The target was a DoxX-like protein from Bacteroidota.

Target sequence: MKTFKNVVYWLLLAYYIYVFGYASLEKVFHTKSMMDGMNFLGFNYVWTTLIGYGELGGWLVVLFGLYKPEFRNLGMLLLFPFAVGAFTAHMAHHEYSHYFNALYVTVTTPIMLYLDKNFRISIK

Starting minibinder: SEEELAEEEEELILQMIDGAAELIELAPRAPSNPDVGEEAEEIFARFMRLYDRLVRVRIRRRLR

Co-folded model of the target and the binder:
């Protein structure tokens, strides 16, 4: 059971890190596909840049949490408003083709927080 | 007390998981149901309230 939970946790976290890393870097570097998508969702250049740096910051905190585990959860908490906001923006703008990554990071955050808590607490 | 904070944190995380389950059910219905946007906004507000409380608990527990 513990091995299964550990495997699930790290698989979820691996893609979580990929999603936020990719998204934040695309926003900060203003790739055409990200800028077009953000504009469709109602975000201009300035807001896209601000969101990108916010996501990059939280992403770096999560990465530092690979060395100091308490920072993993801190980074996830910093990123959670971005995750929920991204999903809400997709739904509010009736964008139903590209919302999976936003749904993924929104759903997996509380799951990973629970698994990490259980992993540490339940071992005692 | 530390025990009360730990219980509050777990309860908040479980409530967030309940909200996640609602999102999983809601997302596939979005293309065919115009009311889905309002449901998502309600879940967003609930998530932000839970998030605020969880952050406060984590700060008191030194952000674990």
């Amino acid at each position: 059971m513990k091995t299964f939970k550990n495997v699930v946790y790290w698989l979820l976290l691996a893609y979580y890190i990929y999603v936020f890393g990719y998204a934040s870097l695309e926003k900060v570097f203003h790739t055409k596909s990200m800028m077009d998508g953000m504009n469709f969702l109602g975000f201009n250049y300035v807001w896209t840049t601000l969101i990108g740096y916010g996501e990059l910051g939280g992403w770096l905190v999560v990465l530092f949490g690979l060395y100091k585990p308490e920072f993993r959860n801190l980074g996830m908490l910093l990123l959670f408003p971005f995750a929920v906001g991204a999903f809400t923006a997709h739904m509010a703008h009736h964008e139903y083709s590209h919302y999976f990554n936003a749904l993924y990071v929104t759903v997996t955050t509380p799951i990973m927080l629970y698994l990490d808590k259980n992993f540490r607490i339940s071992i005692k | 007390s530390e025990e009360e904070l730990a219980e509050e944190e777990e309860e908040l995380i479980l409530q967030m998981i309940d909200g996640a389950a609602e999102l999983i059910e809601l997302a596939p219905r979005a293309p065919s149901n115009p009311d889905v946007g309002e449901e998502a906004e309600e879940i967003f507000a609930r998530f932000m309230r839970l998030y605020d409380r969880l952050v406060r608990v984590r700060i008191r527990r030194r952000l674990r």

All structures and binding outcomes here were computed from models of the complex, not measured.

The first round made the swap Y51→L in the binder's second helix. The tyrosine had rested against the target's L77, F80 and P81 and formed a hydrogen bond to the backbone of L77. The swap was predicted to be harmless but no improvement, so the starting design stayed. Leucine lost the hydrogen bond while keeping the same neighbors, and the binder's M48 gained a contact with the target's F80, which may have compensated.

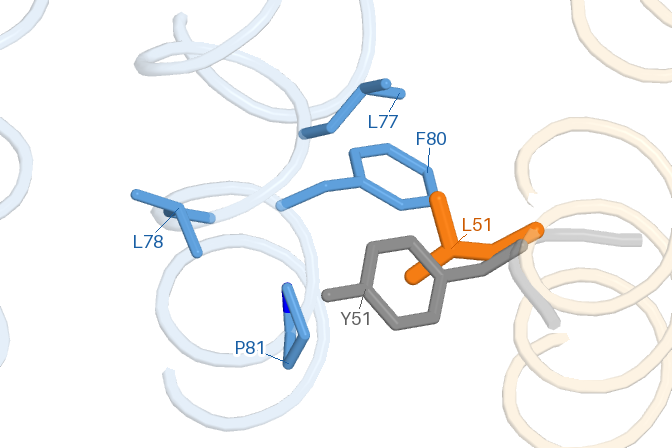
Y51→L, with the old side chain in gray, the new one in orange, and target residues L77, L78, F80 and P81 in blue. In every panel, a dashed line is a polar contact in that particular model; the discussion ignores those that don't recur across predictions.

Round two tried V36→E, also in the second helix, where valine only grazed the target's M91. This was predicted to be harmful, and the binder no longer had a reliable placement on the target. A charged carboxylate was probably a poor neighbor for the greasy methionine.

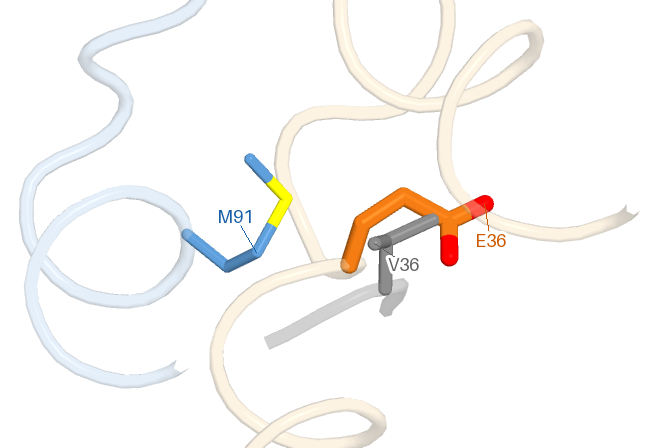
V36→E beside the target's M91.

Next came F44→K, replacing a second-helix ring that lay against the target's V84. The change was predicted to be neutral and was not kept. Lysine touched both V84 and T88 on the target, suggesting that its long hydrocarbon stem could stand in for the ring.

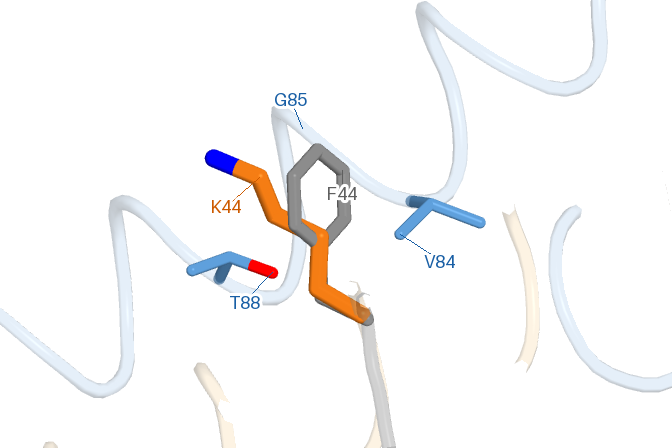
F44→K with target residues V84, G85 and T88.

In the first helix, E9→K reversed the charge of a side chain that leaned on the target's K117. It was predicted to be harmful, leaving no dependable model of the complex. Repulsion between the two lysines was a plausible cause.

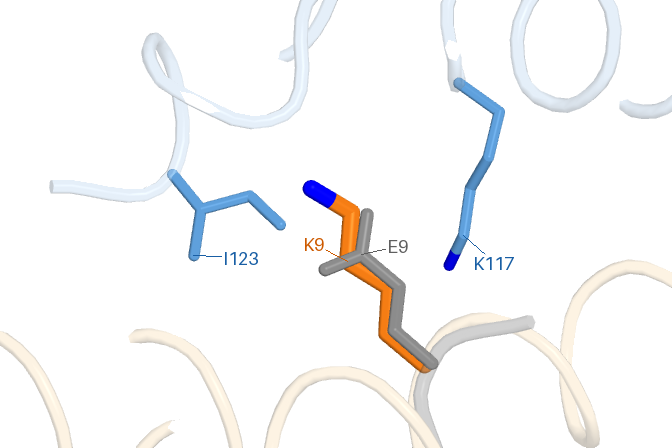
E9→K near the target's K117 and I123.

Round five paired I24→Y with A30→I in the first helix. I24 had touched the target's V107, and A30 its M91 and Y96. Together the swaps were predicted to be harmful, and the binder's position became uncertain. Both added bulk, so crowding seemed likely, though either could have been responsible.

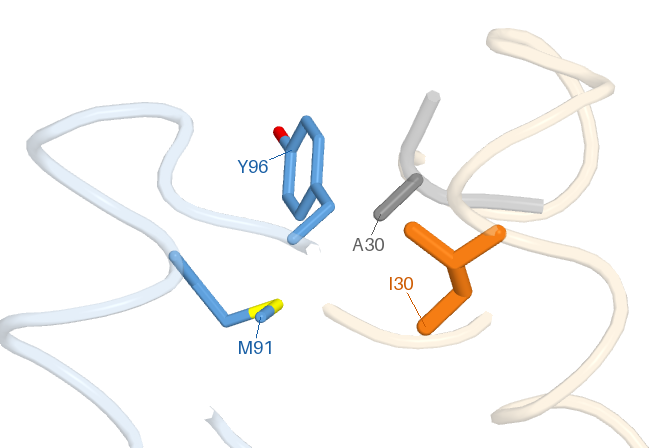
A30→I with the target's M91 and Y96.

Y51→F removed just the hydroxyl from the tyrosine that bonded to the target's L77 backbone and nestled against F80 and P81. The predicted effect was harmful, with no convincing bound arrangement. The missing hydrogen bond could not be the whole explanation, since leucine had done without it. Perhaps a large, rigid ring needed a polar anchor here while a smaller side chain could adjust.

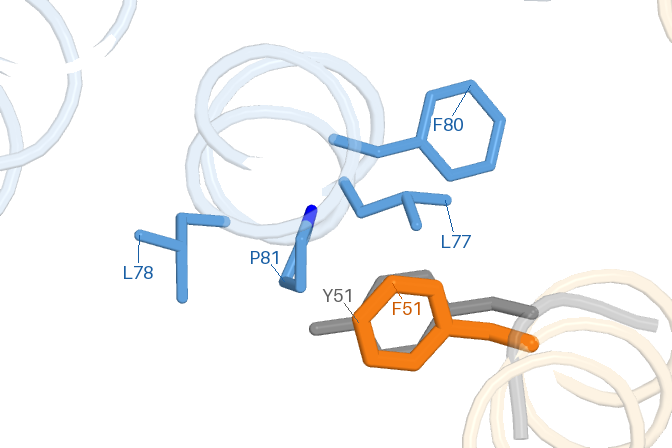
Y51→F among target residues L77, L78, F80 and P81.

Round seven changed the binder's tail with R64→D. The arginine had made no lasting contact with the target. Reversing its charge was predicted to be harmless, and the starting design remained the best design so far. Aspartate found no steady partner either, which probably explained the indifference.

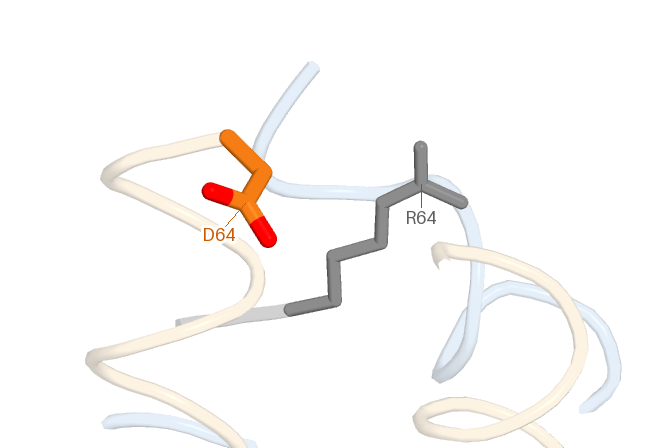
R64→D, with the old binder overlaid on the new pose and no target residue near enough to draw.

I17→F altered the middle of the first helix, where isoleucine sat against the target's P110 and Y114. This swap was predicted to be harmful, and the binder could not be placed with confidence. Both side chains are hydrophobic, so the trouble may have been shape, with a broad ring fitting poorly where a compact branch had been.

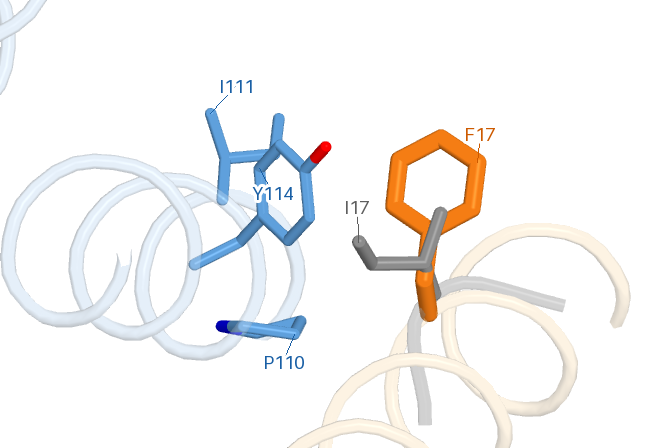
I17→F facing the target's P110, I111 and Y114.

Round nine returned to the unengaged tail arginine with R64→N. It was predicted to make little difference and was not carried forward. Asparagine also had no stable target contact. The binder's R61 no longer sat close to the like-charged K117 of the target, but that brought no evident benefit.

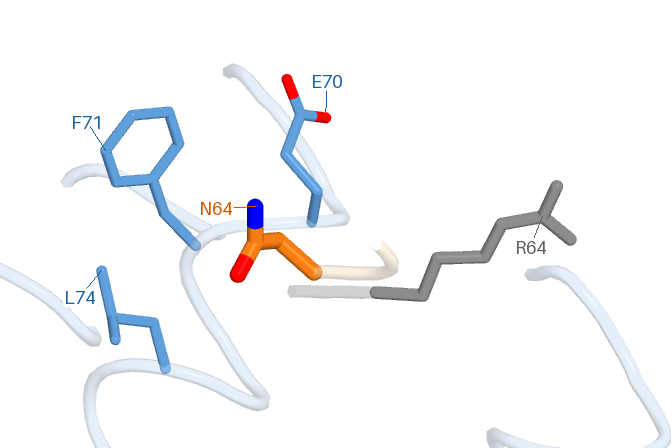
R64→N with target residues E70, F71 and L74.

L23→A shortened a first-helix side chain that had pressed on the target's F87 and T106. The swap was predicted to be helpful, and this variant became the best design so far. Alanine kept only the F87 contact. The contacts alone did not explain the gain, although a smaller residue may have let the helix settle more comfortably.

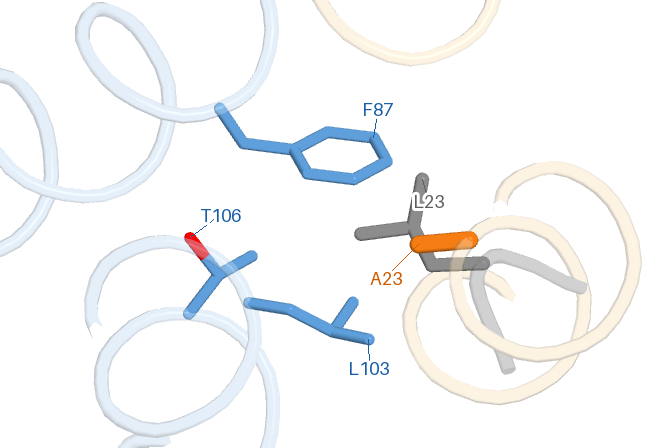
L23→A beside the target's F87, L103 and T106.

With A23 in place, round eleven combined A20→L in the first helix and E41→Q in the second. A20 had been tucked against the target's V107, while E41 only brushed its T88. The pair was predicted to be very harmful and gave no trustworthy complex. Leucine might have overfilled a space suited to alanine, but its effect could not be separated from the glutamine's.

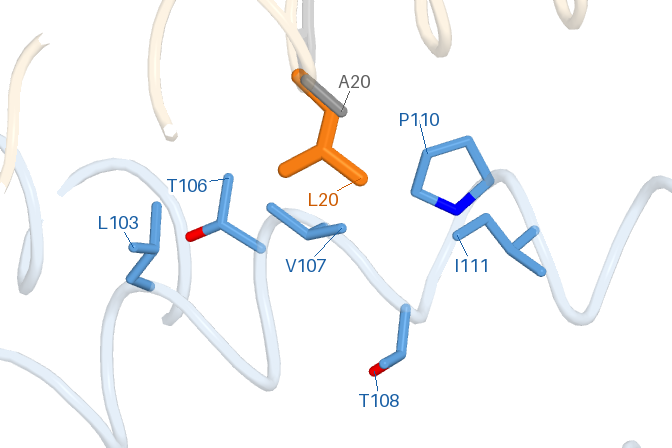
A20→L, overlaid on the earlier design's pose, with target residues including T106, V107 and P110.

A40→E followed, at a second-helix alanine that sat against the target's T88 and M91. This was predicted to be strongly harmful, and no clear binding position emerged. Glutamate probably brought too much bulk to a close-fitting spot, along with a charge that is costly to shield from water.

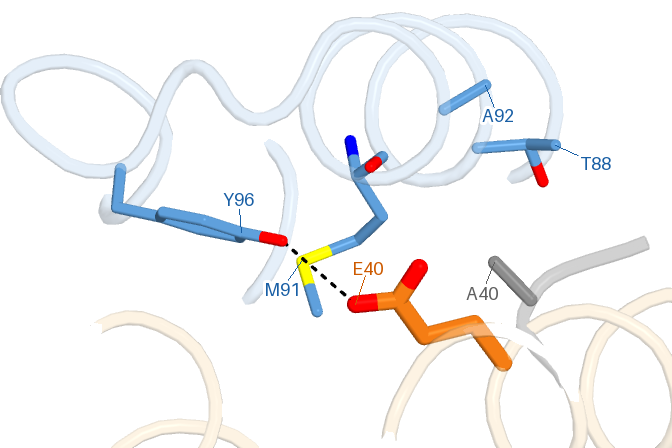
A40→E with the target's T88, M91, A92 and Y96.

Round thirteen made one swap in each helix, E10→L and L54→K. E10 had lain along the target's Y114 and K117, and L54 had lightly touched its L77 and L113. The combination was predicted to be very harmful, leaving the complex unresolved. Removing an acid beside a target lysine could have hurt, as could putting a charge beside target leucines.

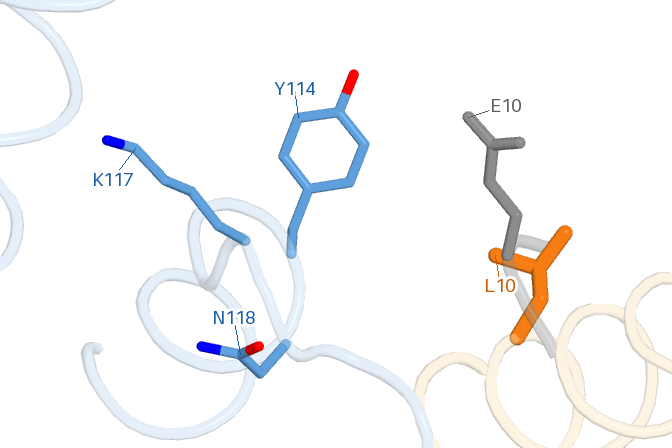
E10→L near target residues Y114, K117 and N118.

A40→G removed the methyl group that met the target's T88 and M91. This swap, too, was predicted to be severely harmful. Glycine made only a glancing contact with T88 and lost M91. Taken with the glutamate result, this suggested a niche sized for alanine, and glycine's flexibility may also have weakened the helix.

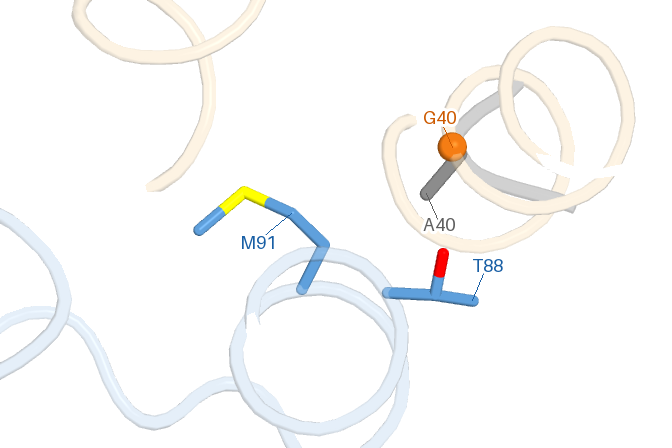
A40→G beside the target's T88 and M91.

In round fifteen, F47→L replaced a second-helix ring that touched the target's F80, V84 and T106. It was predicted to be helpful and joined A23 in the best design so far. Leucine held on to F80 and V84 but gave up T106, and the binder's L26 lost contact with the target's F87. Those losses did not account for an improvement, though less bulk may have eased the fit.

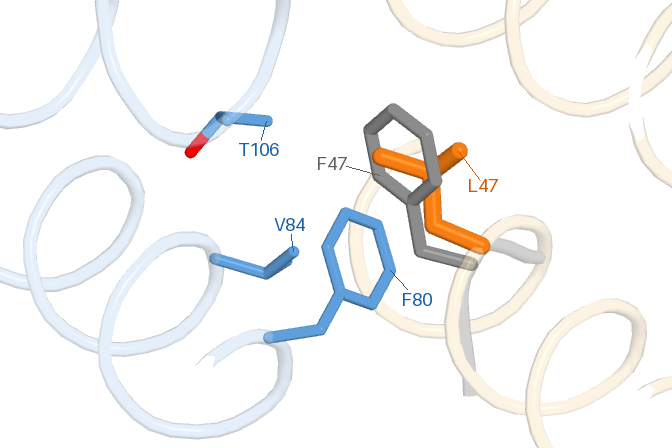
F47→L with target residues F80, V84 and T106.

I24→V and R64→Q were then tried together. The first-helix isoleucine had rested on the target's V107, while the tail arginine still had no regular partner. The pair was predicted to be helpful, and both swaps were kept. Valine just skimmed the target's L103 and V107, and glutamine remained unengaged. A preference for less bulk at position 24 would fit the earlier tyrosine variant, but neither swap was tested alone.

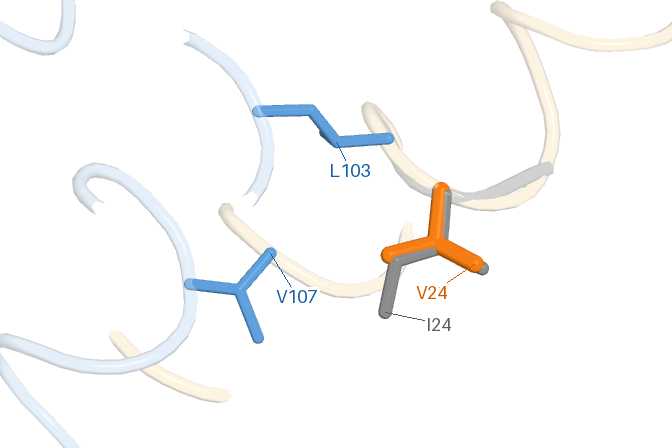
I24→V near the target's L103 and V107.

Round seventeen coupled A6→I in the first helix with V36→L in the second. By now the backbone of A6 formed a hydrogen bond to the target's K117, and V36 lay against its M91 and Y96. The predicted outcome was harmful, so neither was kept. Neither new residue held a steady target contact. That loss apparently outweighed the binder's V24 settling onto the target's V107 and its R61 moving away from K117.

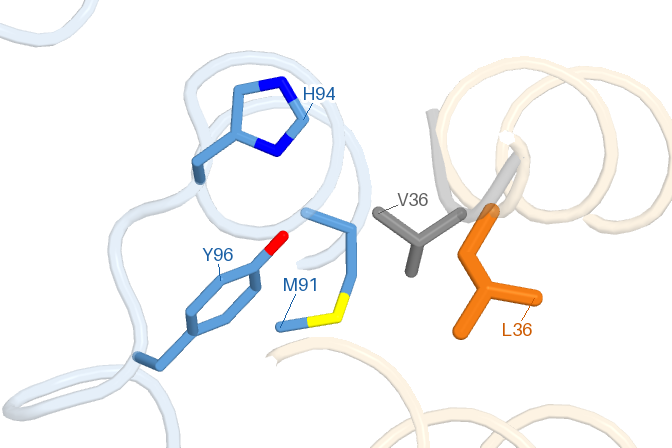
V36→L with target residues M91, H94 and Y96.

E9→D and Y51→H came next. E9 had leaned on the target's K117, while Y51 had bonded to the target's L77 backbone and touched L77, F80 and P81. These swaps were predicted to be helpful, and both entered the best design so far. Aspartate stayed against K117, and histidine kept the hydrogen bond and the contacts with F80 and P81.

Nearby, the binder's M48 gained the target's F80 and V84, and its L54 gained L77, although its V36 lost Y96. A smaller ring that could still hydrogen bond may have let the second helix draw closer, but the shorter acid could also have contributed.

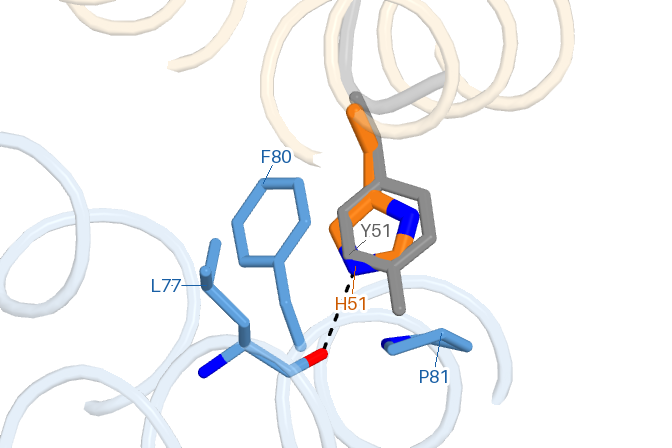
Y51→H beside the target's L77, F80 and P81.

Round nineteen applied A20→L and A23→L to first-helix alanines that touched the target's V107 and F87, respectively. The result was predicted to be very harmful, with no reliable bound structure. One swap undid an earlier gain, and the other had already appeared in a damaging pair. Crowding along this face of the helix was a reasonable inference, though each leucine's share was unknown.

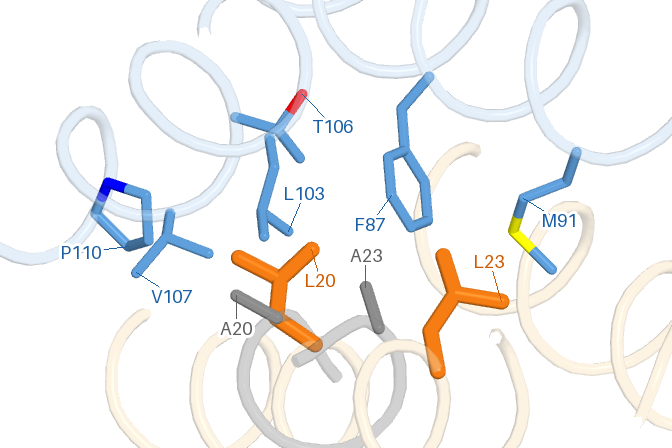
A20→L and A23→L with target residues including F87, L103, T106 and V107.

The best design overall came from round eighteen and carried E9→D, L23→A, I24→V, F47→L, Y51→H and R64→Q. It had a confidently modelled interface and was predicted to bind far better than the start.

Final sequence: SEEELAEEDEELILQMIDGAAEAVELAPRAPSNPDVGEEAEEIFARLMRLHDRLVRVRIRRRLQ

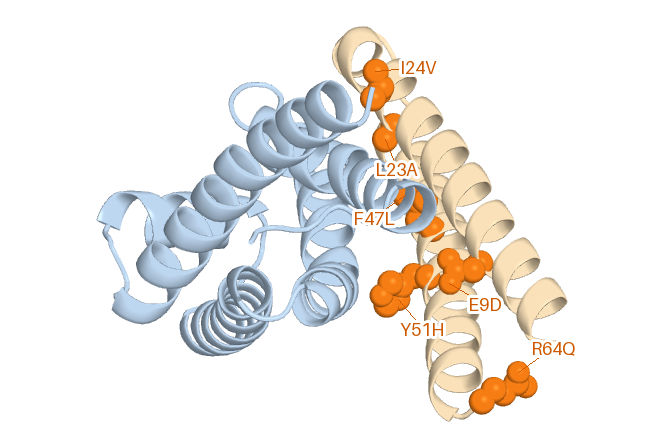
The whole final complex, with the target in pale blue, the binder in pale orange, and side chains that differ from the start as orange spheres.

For this target, the predictions favored two helices presenting a largely hydrophobic face of modest bulk. On the first helix, the binder's I13, L14, M16 and I17 covered the target's F80, P110, I111, L113 and Y114, with isoleucine preferred over phenylalanine at 17. Farther along, the favored pattern was alanine at binder positions 20, 23, 27 and 30 and valine at 24, facing the target's V107, F87, Y99 and Y96. Variants that added bulk along that stretch fared worse.

On the second helix, the models favored valine at 36 and especially alanine at 40, near the target's M91, and disfavored glutamate at either position or glycine at 40. Binder positions 44, 47 and 48 covered the target's surface from F80 to T88, with lysine tolerated at 44 and leucine preferred at 47. Position 51 did best in a variant with histidine bonding to the target's L77 backbone, and accepted leucine but not phenylalanine.

Beside the target's K117, the predictions favored keeping acids at binder positions 9 and 10 and avoiding lysine at 9, while position 64 seemed to matter little. Across the interface, they tended to favor smaller side chains that still reached their partners.